# Reading a nanobody's interface with the RNA polymerase omega subunit

The target is the omega subunit of DNA-directed RNA polymerase from *Nautilia profundicola*, and the binder is a nanobody.

Target sequence: MRIEQINARALEKVNYDRYLLSQAIAKRVNELINGAKPLIELPKPNMQLTEIATLEIAEGLVKVKEV

Starting nanobody: QVQLVESGGGLVQAGGSLRLSCAVSGRTLSVVFVGWFRQAPGKEREFVAGIRLLTGRTYVADSAKGRFTISRDNAKNSVYLQMDSLKPEDTALYYCAAMKNGPEDYLRRVDGYDYWGQGTQVTVSS

Modelled complex:
């Protein structure tokens, strides 16, 4: 699994708005800290929460707030 | 604006093998999951196998488990279905389909897919 491909798809999901992506990742990381379950079976052991959140966004599983 | 084109179908004898290809074009970064479905005459379209393009995680229907293998080549924007030990019951029109958003409970459902190919015929004779 290539991180650059994950990042590219995550950016596509937010219409290439890097600040929106950063906000979406931070929000989802906080949900995971508070006990939310990952929305996808994790492909590796020991993934960091930011990696999980970014992958979930890239897979189109996280709703991103539009302004 | 994603297009899917299947190829590799044909006539094969029982016990034989075929490899189907699905070429994905257009807005390929928007697609996260590709699935293969099949439809025999008089039957509903049913899930065969699928793959998450980012993680490589595969999903295979019970009827195909152990016989069919799905794989991807992200550089070529292509997904392949290797079908081994083919049976007359595998005779069907095979479709590839793609999802923009891949929630786990929709991966095997026809209504979860946003784009569809035209299909490629597989005929297995005894």
């Amino acid at each position: 699994m290539r991180i650059e491909q994950i990042n590219a798809r995550a950016l596509e999901k937010v219409n290439y708005d890097r600040y929106l992506l950063s906000q979406a990742i931070a929000k989802r990381v906080n949900e995971l800290i508070n006990g939310a379950k990952p929305l996808i079976e994790l492909p590796k052991p020991n993934m960091q929460l930011t990696e999980i959140a970014t992958l979930e966004i890239a897979e189109g599983l996280v709703k991103v707030k539009e302004v | 604006q994603v297009q899917l084109v299947e190829s590799g179908g044909g006539l094969v004898q029982a016990g034989g093998s075929l490899r189907l290809s699905c070429a994905v074009s257009g807005r390929t970064l928007s697609v996260v999951f590709v699935g293969w479905f099949r439809q025999a005459p008089g039957k509903e379209r049913e899930f065969v196998a699928g793959i998450r393009l980012l993680t490589g995680r595969t999903y295979v229907a019970d009827s195909a488990k152990g016989r069919f293998t799905i794989s991807r080549d992200n550089a070529k924007n292509s997904v392949y279905l290797q079908m081994d030990s083919l049976k007359p019951e595998d005779t069907a029109l095979y479709y590839c389909a793609a999802m923009k958003n891949g929630p786990e409970d929709y991966l095997r459902r026809v209504d979860g897919y946003d784009y569809w190919g035209q299909g490629t015929q597989v005929t297995v004779s005894s």

Everything below, the structures as well as the verdicts on binding, comes from computer models and not from the lab, so read each effect as a prediction. Residues are numbered sequentially along each chain.

## 1. Arginine 52 to serine

How much does the design depend on a charged side chain in its second binding loop (CDR2)? The first candidate changes arginine 52 to serine. In the starting design, Arg52 forms a salt bridge with the target's Glu59 and also lies against the target's Ile40.

Predicted binding is weaker, so the starting design remains the incumbent. The model no longer settles on a dependable placement for the nanobody, and no new contacts can be read from it. The likely reason is charge: serine is short and neutral, so it cannot replace the salt bridge to Glu59.

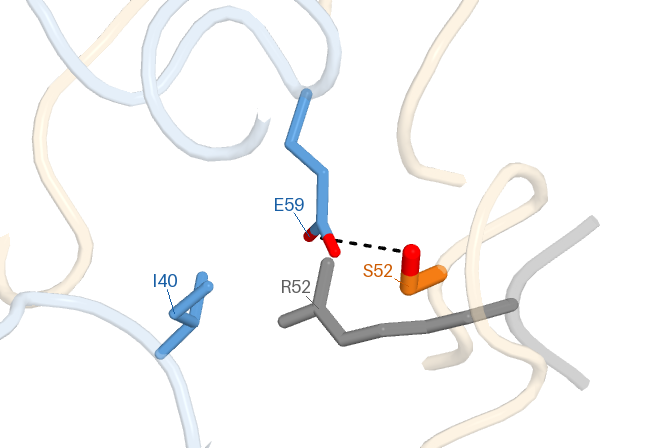
Arginine 52 to serine, with the old side chain in gray, the new one in orange, and the target's Ile40 and Glu59 in blue. In every panel, a dashed line is a polar contact in that particular model; the description keeps to bonds found in a majority of the models.

## 2. Lysine 100 to aspartate

Can a residue that binds through its backbone have its charge reversed? Lys100, in the third loop (CDR3), makes a backbone hydrogen bond to the target's Lys13. This candidate changes lysine 100 to aspartate.

The mutation is predicted to weaken binding, and the incumbent stays. Again the modelled pose is too uncertain to show what Asp100 does. Simple charge pairing with Lys13 would, if anything, favor aspartate, so the known contacts leave this result unexplained.

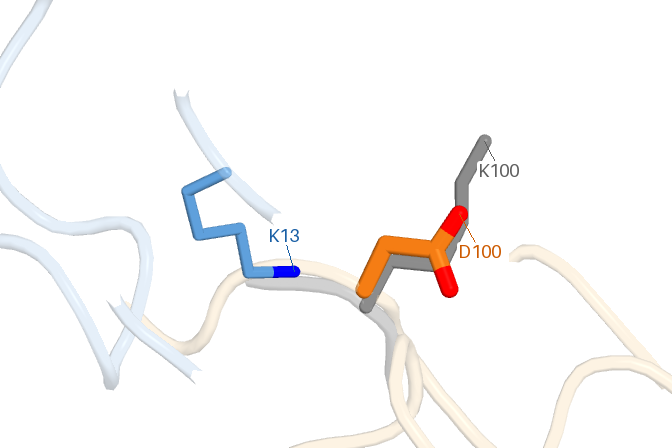
Lysine 100 to aspartate, shown beside the target's Lys13.

## 3. Proline 103 to arginine

Pro103, also in CDR3, rests against the target's Leu61, one nonpolar side chain against another. What happens when this candidate changes proline 103 to arginine, which is long and charged?

Predicted binding is stronger, and the mutation is carried forward in a new incumbent. Yet the modelled contact with Leu61 shrinks to a light brush, and no new partner appears for Arg103. The contacts don't account for the gain.

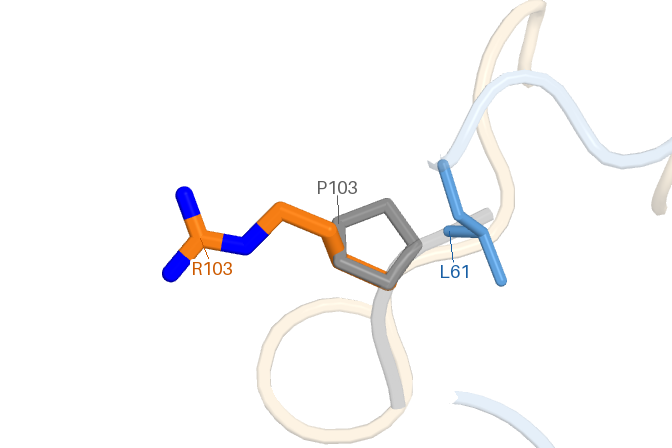
Proline 103 to arginine, shown beside the target's Leu61.

## 4. Leucine 29 to tyrosine

Would a larger, aromatic side chain serve better in the first loop (CDR1)? In the incumbent, Leu29 nestles against the target's Ala8, Arg9 and Glu12, all on one helix. This candidate changes leucine 29 to tyrosine.

Predicted binding is weaker, and the incumbent is kept. Tyr29 still touches Arg9 and Glu12 but loses Ala8. Tyrosine's bulk may be a poor match for a spot beside so small a residue as alanine.

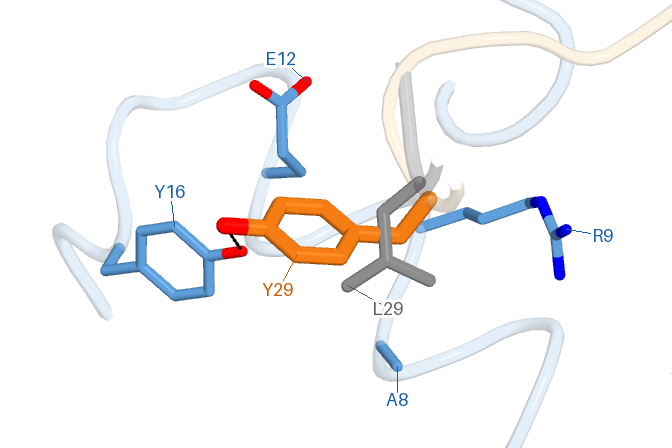
Leucine 29 to tyrosine, shown with the target's Ala8, Arg9, Glu12 and Tyr16.

## 5. Valine 31 to glutamate

Val31, in CDR1, makes a backbone hydrogen bond to the target's Arg9. Since the backbone does that work, is the side chain free to change? This candidate tests valine 31 to glutamate.

It is not, according to the model: predicted binding is much weaker, and the incumbent stands. No trustworthy pose emerges, so the fate of the hydrogen bond is unknown. One possible reason is that a charged side chain is costly where a small nonpolar one sat before, even with the positively charged Arg9 nearby.

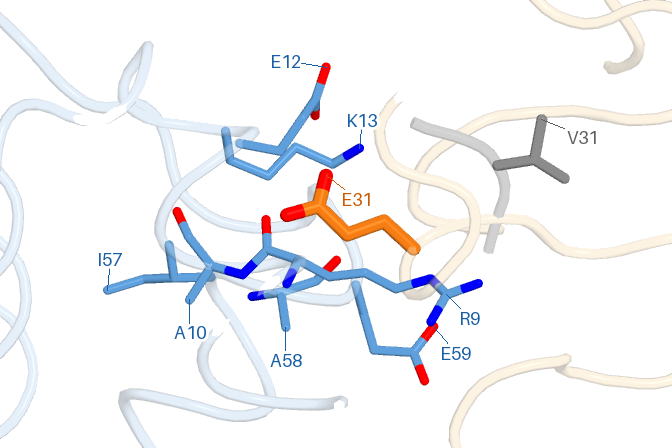
Valine 31 to glutamate, laid onto the earlier design's pose, with the target's Arg9, Ala10, Glu12, Lys13, Ile57, Ala58 and Glu59.

## 6. Four mutations across three loops

Can several contact residues be exchanged together? This candidate combines leucine 29 to phenylalanine, leucine 53 to histidine, leucine 54 to histidine and asparagine 101 to phenylalanine. Of the residues replaced, Leu54 in CDR2 has the widest reach, touching the target's Gln5, Ile6, Arg9, Leu55, Ala58 and Glu59. Leu29 contacts Ala8, Arg9 and Glu12, Asn101 sits on Gly60, and Leu53 only grazes Arg9.

Predicted binding is much weaker, and none of the four is kept. The model gives no reliable view of the new side chains. Putting polar histidine in place of Leu54 probably sacrifices nonpolar contact, but with four changes at once the blame cannot be assigned.

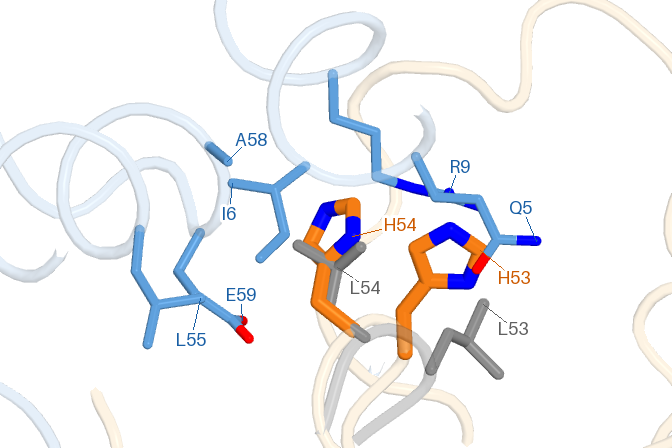
Leucine 53 and leucine 54 to histidine, laid onto the earlier design's pose, with the target's Gln5, Ile6, Arg9, Leu55, Ala58 and Glu59.

## 7. Leucine 54 to isoleucine

What if the same central position keeps its size and greasiness and changes only its shape? This candidate makes a single mutation, leucine 54 to isoleucine. Leu54 still has the broad set of contacts described in the previous trial.

The swap is predicted to strengthen binding, and Ile54 joins the incumbent. It keeps Ile6, Arg9, Ala58 and Glu59, gives up Gln5 and Leu55, and picks up the target's Met1. Because the two side chains are equally large and nonpolar, the different branching is the likely source of the gain.

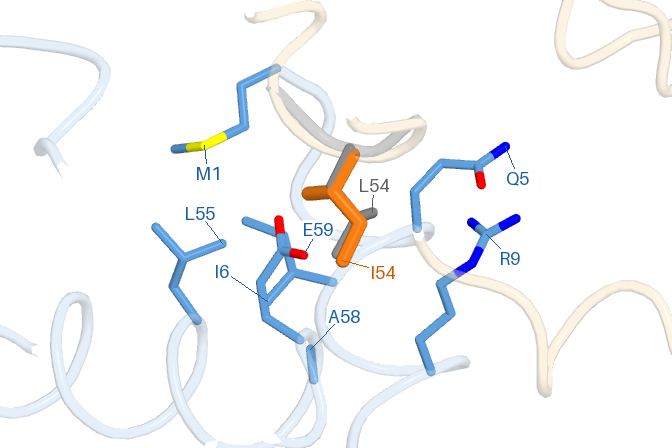
Leucine 54 to isoleucine, shown with the target's Met1, Gln5, Ile6, Arg9, Leu55, Ala58 and Glu59.

## 8. Leucine 29 to isoleucine

Does the same exchange have the same effect in CDR1? Leu29 touches the target's Ala8, Arg9 and Glu12, and this candidate changes leucine 29 to isoleucine.

Predicted binding is essentially unchanged, so the incumbent keeps its leucine. Ile29 holds all three contacts and adds a backbone hydrogen bond to Arg9, though the extra bond brings no predicted benefit. The similar size and polarity of the two residues fit the neutral result.

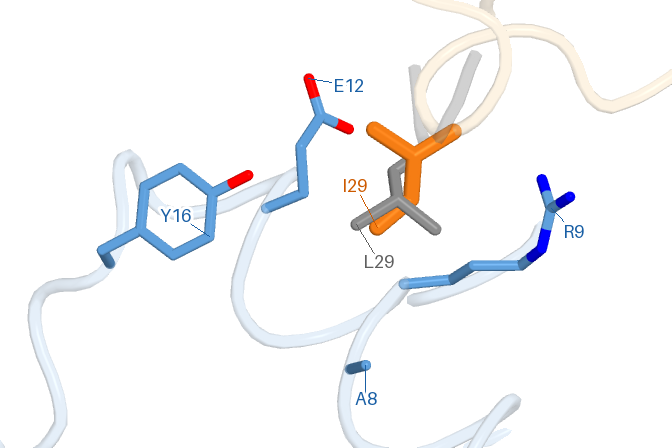
Leucine 29 to isoleucine, shown with the target's Ala8, Arg9, Glu12 and Tyr16.

## 9. Leucine 53 to valine

Does a residue at the margin of the interface matter? Leu53, in CDR2, makes only slight contact with the target's Arg9. This candidate trims it, leucine 53 to valine.

Predicted binding is weaker, and the incumbent is unchanged. That is puzzling, because Val53 keeps the same slight contact while the nanobody's Thr28 and Leu29 each gain a backbone hydrogen bond to Arg9. Nothing in the modelled contacts explains the loss.

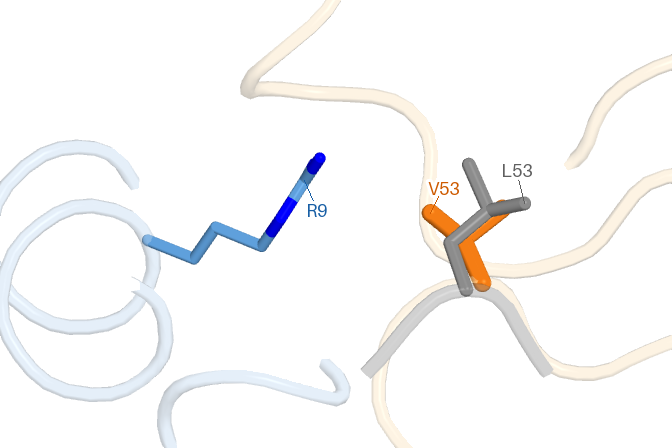
Leucine 53 to valine, shown beside the target's Arg9.

## 10. Four mutations in the first two loops

How much change can CDR1 and CDR2 absorb together? Here leucine 29 becomes methionine, arginine 52 becomes glycine, leucine 53 becomes glutamine and isoleucine 54 becomes phenylalanine. Before the change, Arg52 bridges to the target's Glu59 and touches Ile40, Ile54 covers Met1, Ile6, Arg9, Ala58 and Glu59, Leu29 contacts Ala8, Arg9 and Glu12, and Leu53 skims Arg9.

The combination is predicted to weaken binding greatly, and all four mutations are dropped. The pose is unreliable, so there are no new contacts to compare. Glycine has no side chain with which to pair with Glu59, which probably hurts, but the set doesn't reveal how much each change contributes.

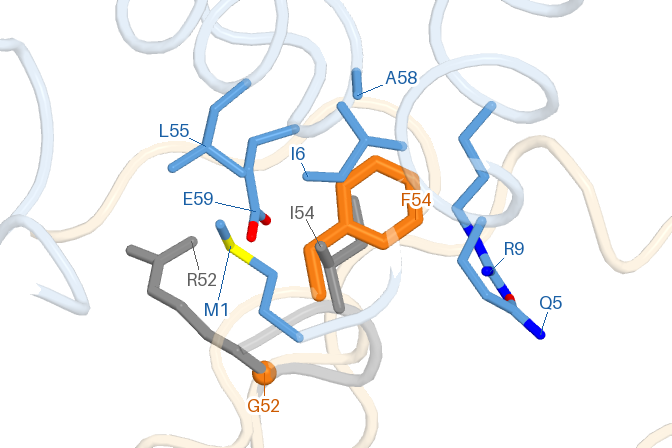
Arginine 52 to glycine and isoleucine 54 to phenylalanine, laid onto the earlier design's pose, with the target's Met1, Gln5, Ile6, Arg9, Leu55, Ala58 and Glu59.

## 11. Arginine 103 to phenylalanine

Arg103 makes only light contact with the target's Leu61. Would a large, nonpolar ring use that leucine better? This candidate changes arginine 103 to phenylalanine.

Predicted binding is much weaker, and Arg103 stays in the incumbent. The model cannot place this version with any certainty. On polarity alone, phenylalanine beside leucine looks reasonable, so the result has no clear explanation here.

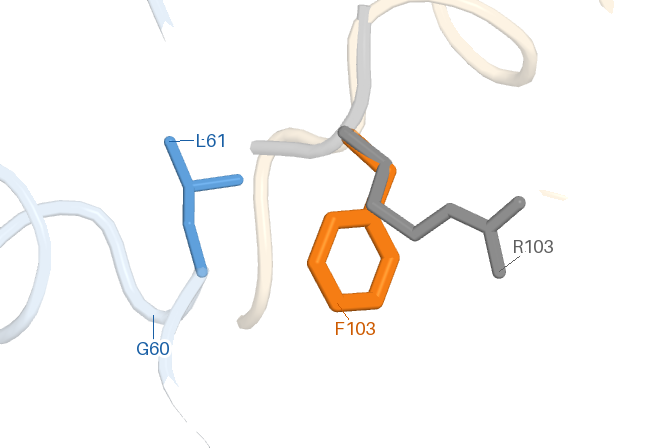
Arginine 103 to phenylalanine, laid onto the earlier design's pose, with the target's Gly60 and Leu61.

## 12. Serine 30 to arginine

Can CDR1 gain a salt bridge without giving anything up? Ser30 makes a backbone hydrogen bond to the target's Lys13, and the acidic Glu12 is close by. This candidate changes serine 30 to arginine.

Predicted binding is weaker, and the incumbent holds. Arg30 does form a salt bridge with Glu12 and retains the backbone bond to Lys13, but the nanobody's Lys100 loses its own backbone bond to Lys13. Glu12 is already paired with the nanobody's Arg27, so a second positive charge may add little.

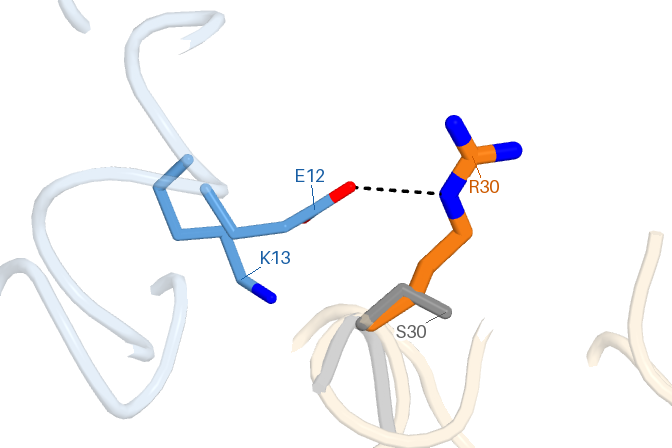
Serine 30 to arginine, shown with the target's Glu12 and Lys13.

## 13. Four mutations, from leucine 29 to tyrosine 106

Do mutations behave the same in company as they do alone? This candidate joins leucine 29 to isoleucine and leucine 53 to valine, both tried singly above, with asparagine 101 to glutamine and tyrosine 106 to arginine. Leu29 touches Ala8, Arg9 and Glu12, Leu53 grazes Arg9, and the side chain of Asn101 hydrogen-bonds to the backbone of the target's Gly60. Tyr106, in CDR3, has no steady contact with the target.

Predicted binding is stronger, and all four mutations enter the incumbent. Ile29 adds a backbone hydrogen bond to Arg9, Val53 now also grazes Met1, and Gln101 lies against Gly60 without the earlier hydrogen bond. Arg106 still has no steady contact. On the same incumbent, the first two mutations brought no gain singly, so the benefit must come from the other two or from the combination; the contacts don't say which.

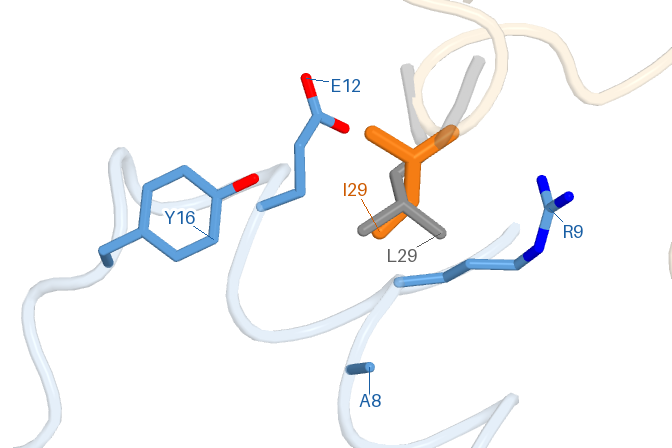
Leucine 29 to isoleucine, one of four mutations in this candidate, shown with the target's Ala8, Arg9, Glu12 and Tyr16.

## 14. Arginine 103 to phenylalanine, revisited

Does a mutation deserve a second look once its surroundings have changed? Arg103 now rests more firmly against the target's Leu61, and this candidate again changes arginine 103 to phenylalanine.

This time predicted binding is stronger, and Phe103 becomes part of the incumbent. It occupies the same place against Leu61, where a nonpolar ring plausibly suits a nonpolar partner. That cannot be the whole story, since the identical swap fared badly before. The four mutations adopted in between must alter its effect, though how they do so is unclear.

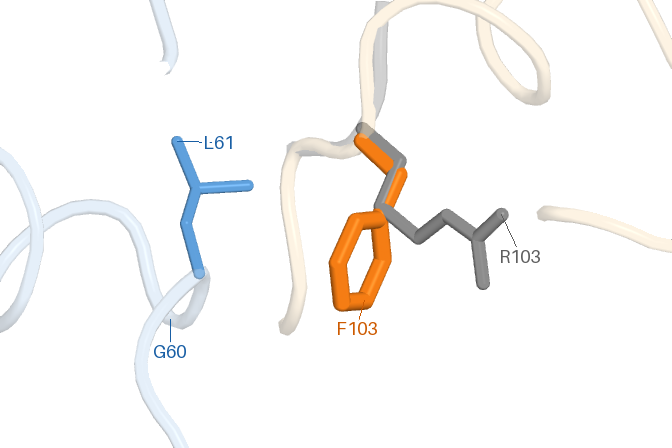
Arginine 103 to phenylalanine in the updated design, shown with the target's Gly60 and Leu61.

## 15. Isoleucine 54 to valine

How much side chain does the center of CDR2 need? Ile54 now reaches the target's Met1, Ile6, Arg9, Leu55, Ala58 and Glu59. This candidate removes a single carbon, isoleucine 54 to valine.

The mutation is predicted to weaken binding, and Ile54 is retained. Val54 touches only Met1 and Ile6; the other four contacts disappear. Valine is just as nonpolar and also branched, so its smaller size is the likely problem.

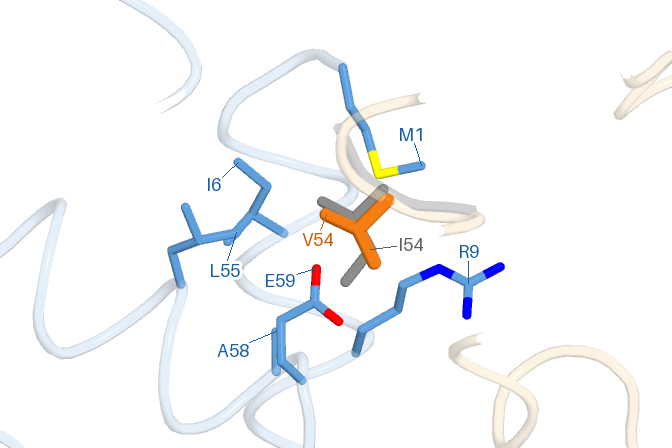
Isoleucine 54 to valine, shown with the target's Met1, Ile6, Arg9, Leu55, Ala58 and Glu59.

## 16. Four mutations, including two new tyrosines

Can extra aromatic surface widen the interface? This candidate changes isoleucine 29 to phenylalanine, serine 30 to aspartate, threonine 55 to tyrosine and phenylalanine 103 to tyrosine. Ile29 contacts Ala8, Arg9 and Glu12 and has a backbone bond to Arg9; Ser30 has one to Lys13. Thr55, in CDR2, sits against the target's Pro43 and Leu55, and Phe103 against Leu61.

Predicted binding is much weaker, and the incumbent is untouched. There are gains: Tyr55 adds Met1, Tyr103 adds Leu39, Arg52 lies against Ile40 and Glu59, and Glu104 forms a backbone-to-backbone hydrogen bond with Leu39. Against that, Phe29 keeps only its backbone bond, Asp30 hardly meets Lys13, Lys100 loses its backbone bond to Lys13, and Arg27 loses its salt bridge with Glu12. The lost charge pairing may outweigh the new surface, but no single mutation can be held responsible.

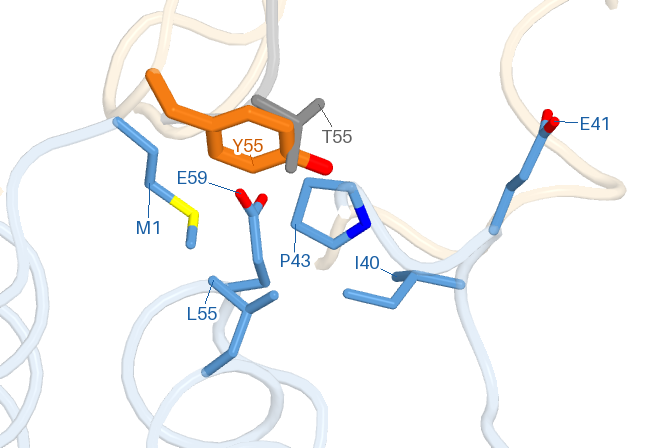
Threonine 55 to tyrosine, one of four mutations in this candidate, shown with the target's Met1, Ile40, Glu41, Pro43, Leu55 and Glu59.

## 17. Four mutations around the first two loops

Is there still room to adjust CDR1 and its neighbor? This candidate combines isoleucine 29 to valine, serine 30 to arginine, valine 32 to isoleucine and valine 53 to proline. Ile29 and Ser30 have the contacts just described, Val32 lies against the target's Glu59, and Val53 grazes Met1 and Arg9.

Predicted binding is much weaker, and none of the changes is adopted. The modelled pose is too unsure to interpret. Proline stiffens a backbone and could disturb CDR2, but this candidate cannot separate that from the other three changes.

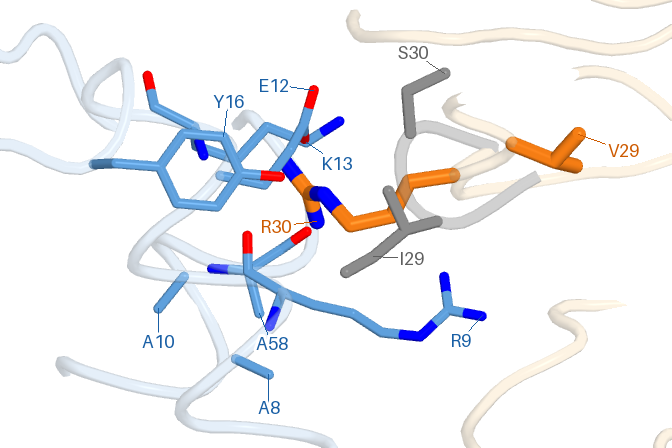
Isoleucine 29 to valine and serine 30 to arginine, laid onto the earlier design's pose, with the target's Ala8, Arg9, Ala10, Glu12, Lys13, Tyr16 and Ala58.

## The best design

The best design overall is the incumbent from the fourteenth trial. It differs from the start by Ile29, Val53, Ile54, Gln101, Phe103 and Arg106, and its predicted binding is far stronger.

Final nanobody: QVQLVESGGGLVQAGGSLRLSCAVSGRTISVVFVGWFRQAPGKEREFVAGIRVITGRTYVADSAKGRFTISRDNAKNSVYLQMDSLKPEDTALYYCAAMKQGFEDRLRRVDGYDYWGQGTQVTVSS

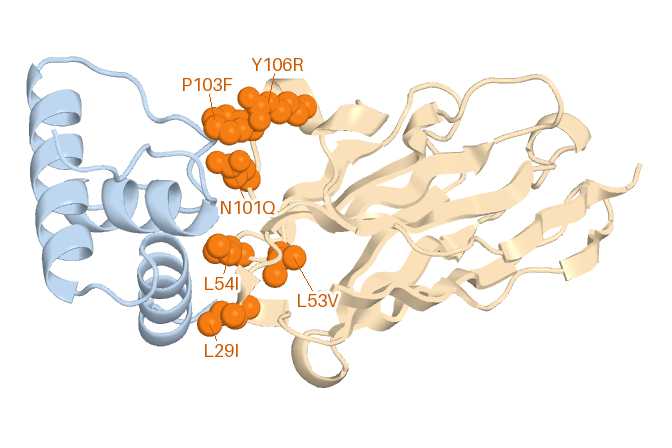
The whole final complex, with the target in pale blue, the nanobody in pale orange, and the side chains that differ from the start as orange spheres.

## What this target wants from a binder

The predictions favor a medium-sized, nonpolar side chain at position 54, at the heart of the interface. Isoleucine does better than leucine, and valine appears too small. Position 29 also favors a nonpolar residue: leucine and isoleucine are interchangeable when tested alone, while tyrosine is worse.

Around that core, the target's acidic residues call for positive charge. Arg52 pairs with Glu59, and both candidates that remove it are predicted to bind less well, one of them with other changes. Arg27 with Glu12 and Arg57 with Glu41 look like pairs worth keeping, though neither arginine was mutated. A further arginine at position 30 doesn't help.

Ser30, Val31 and Lys100 reach the target through their backbones, yet their side chains are not free to vary: the predictions speak against glutamate at 31 and aspartate at 100. At position 103, phenylalanine against Leu61 is favored only in the later design, so it is best judged together with its neighbors. The value of Gln101 and Arg106 remains unresolved, because they were only tested in company.

What to avoid, then, is losing the charge on Arg52, shrinking residue 54, or placing an acid at position 31. Sweeping changes to several contact residues also carry risk: four of the five such candidates are predicted to be much weaker.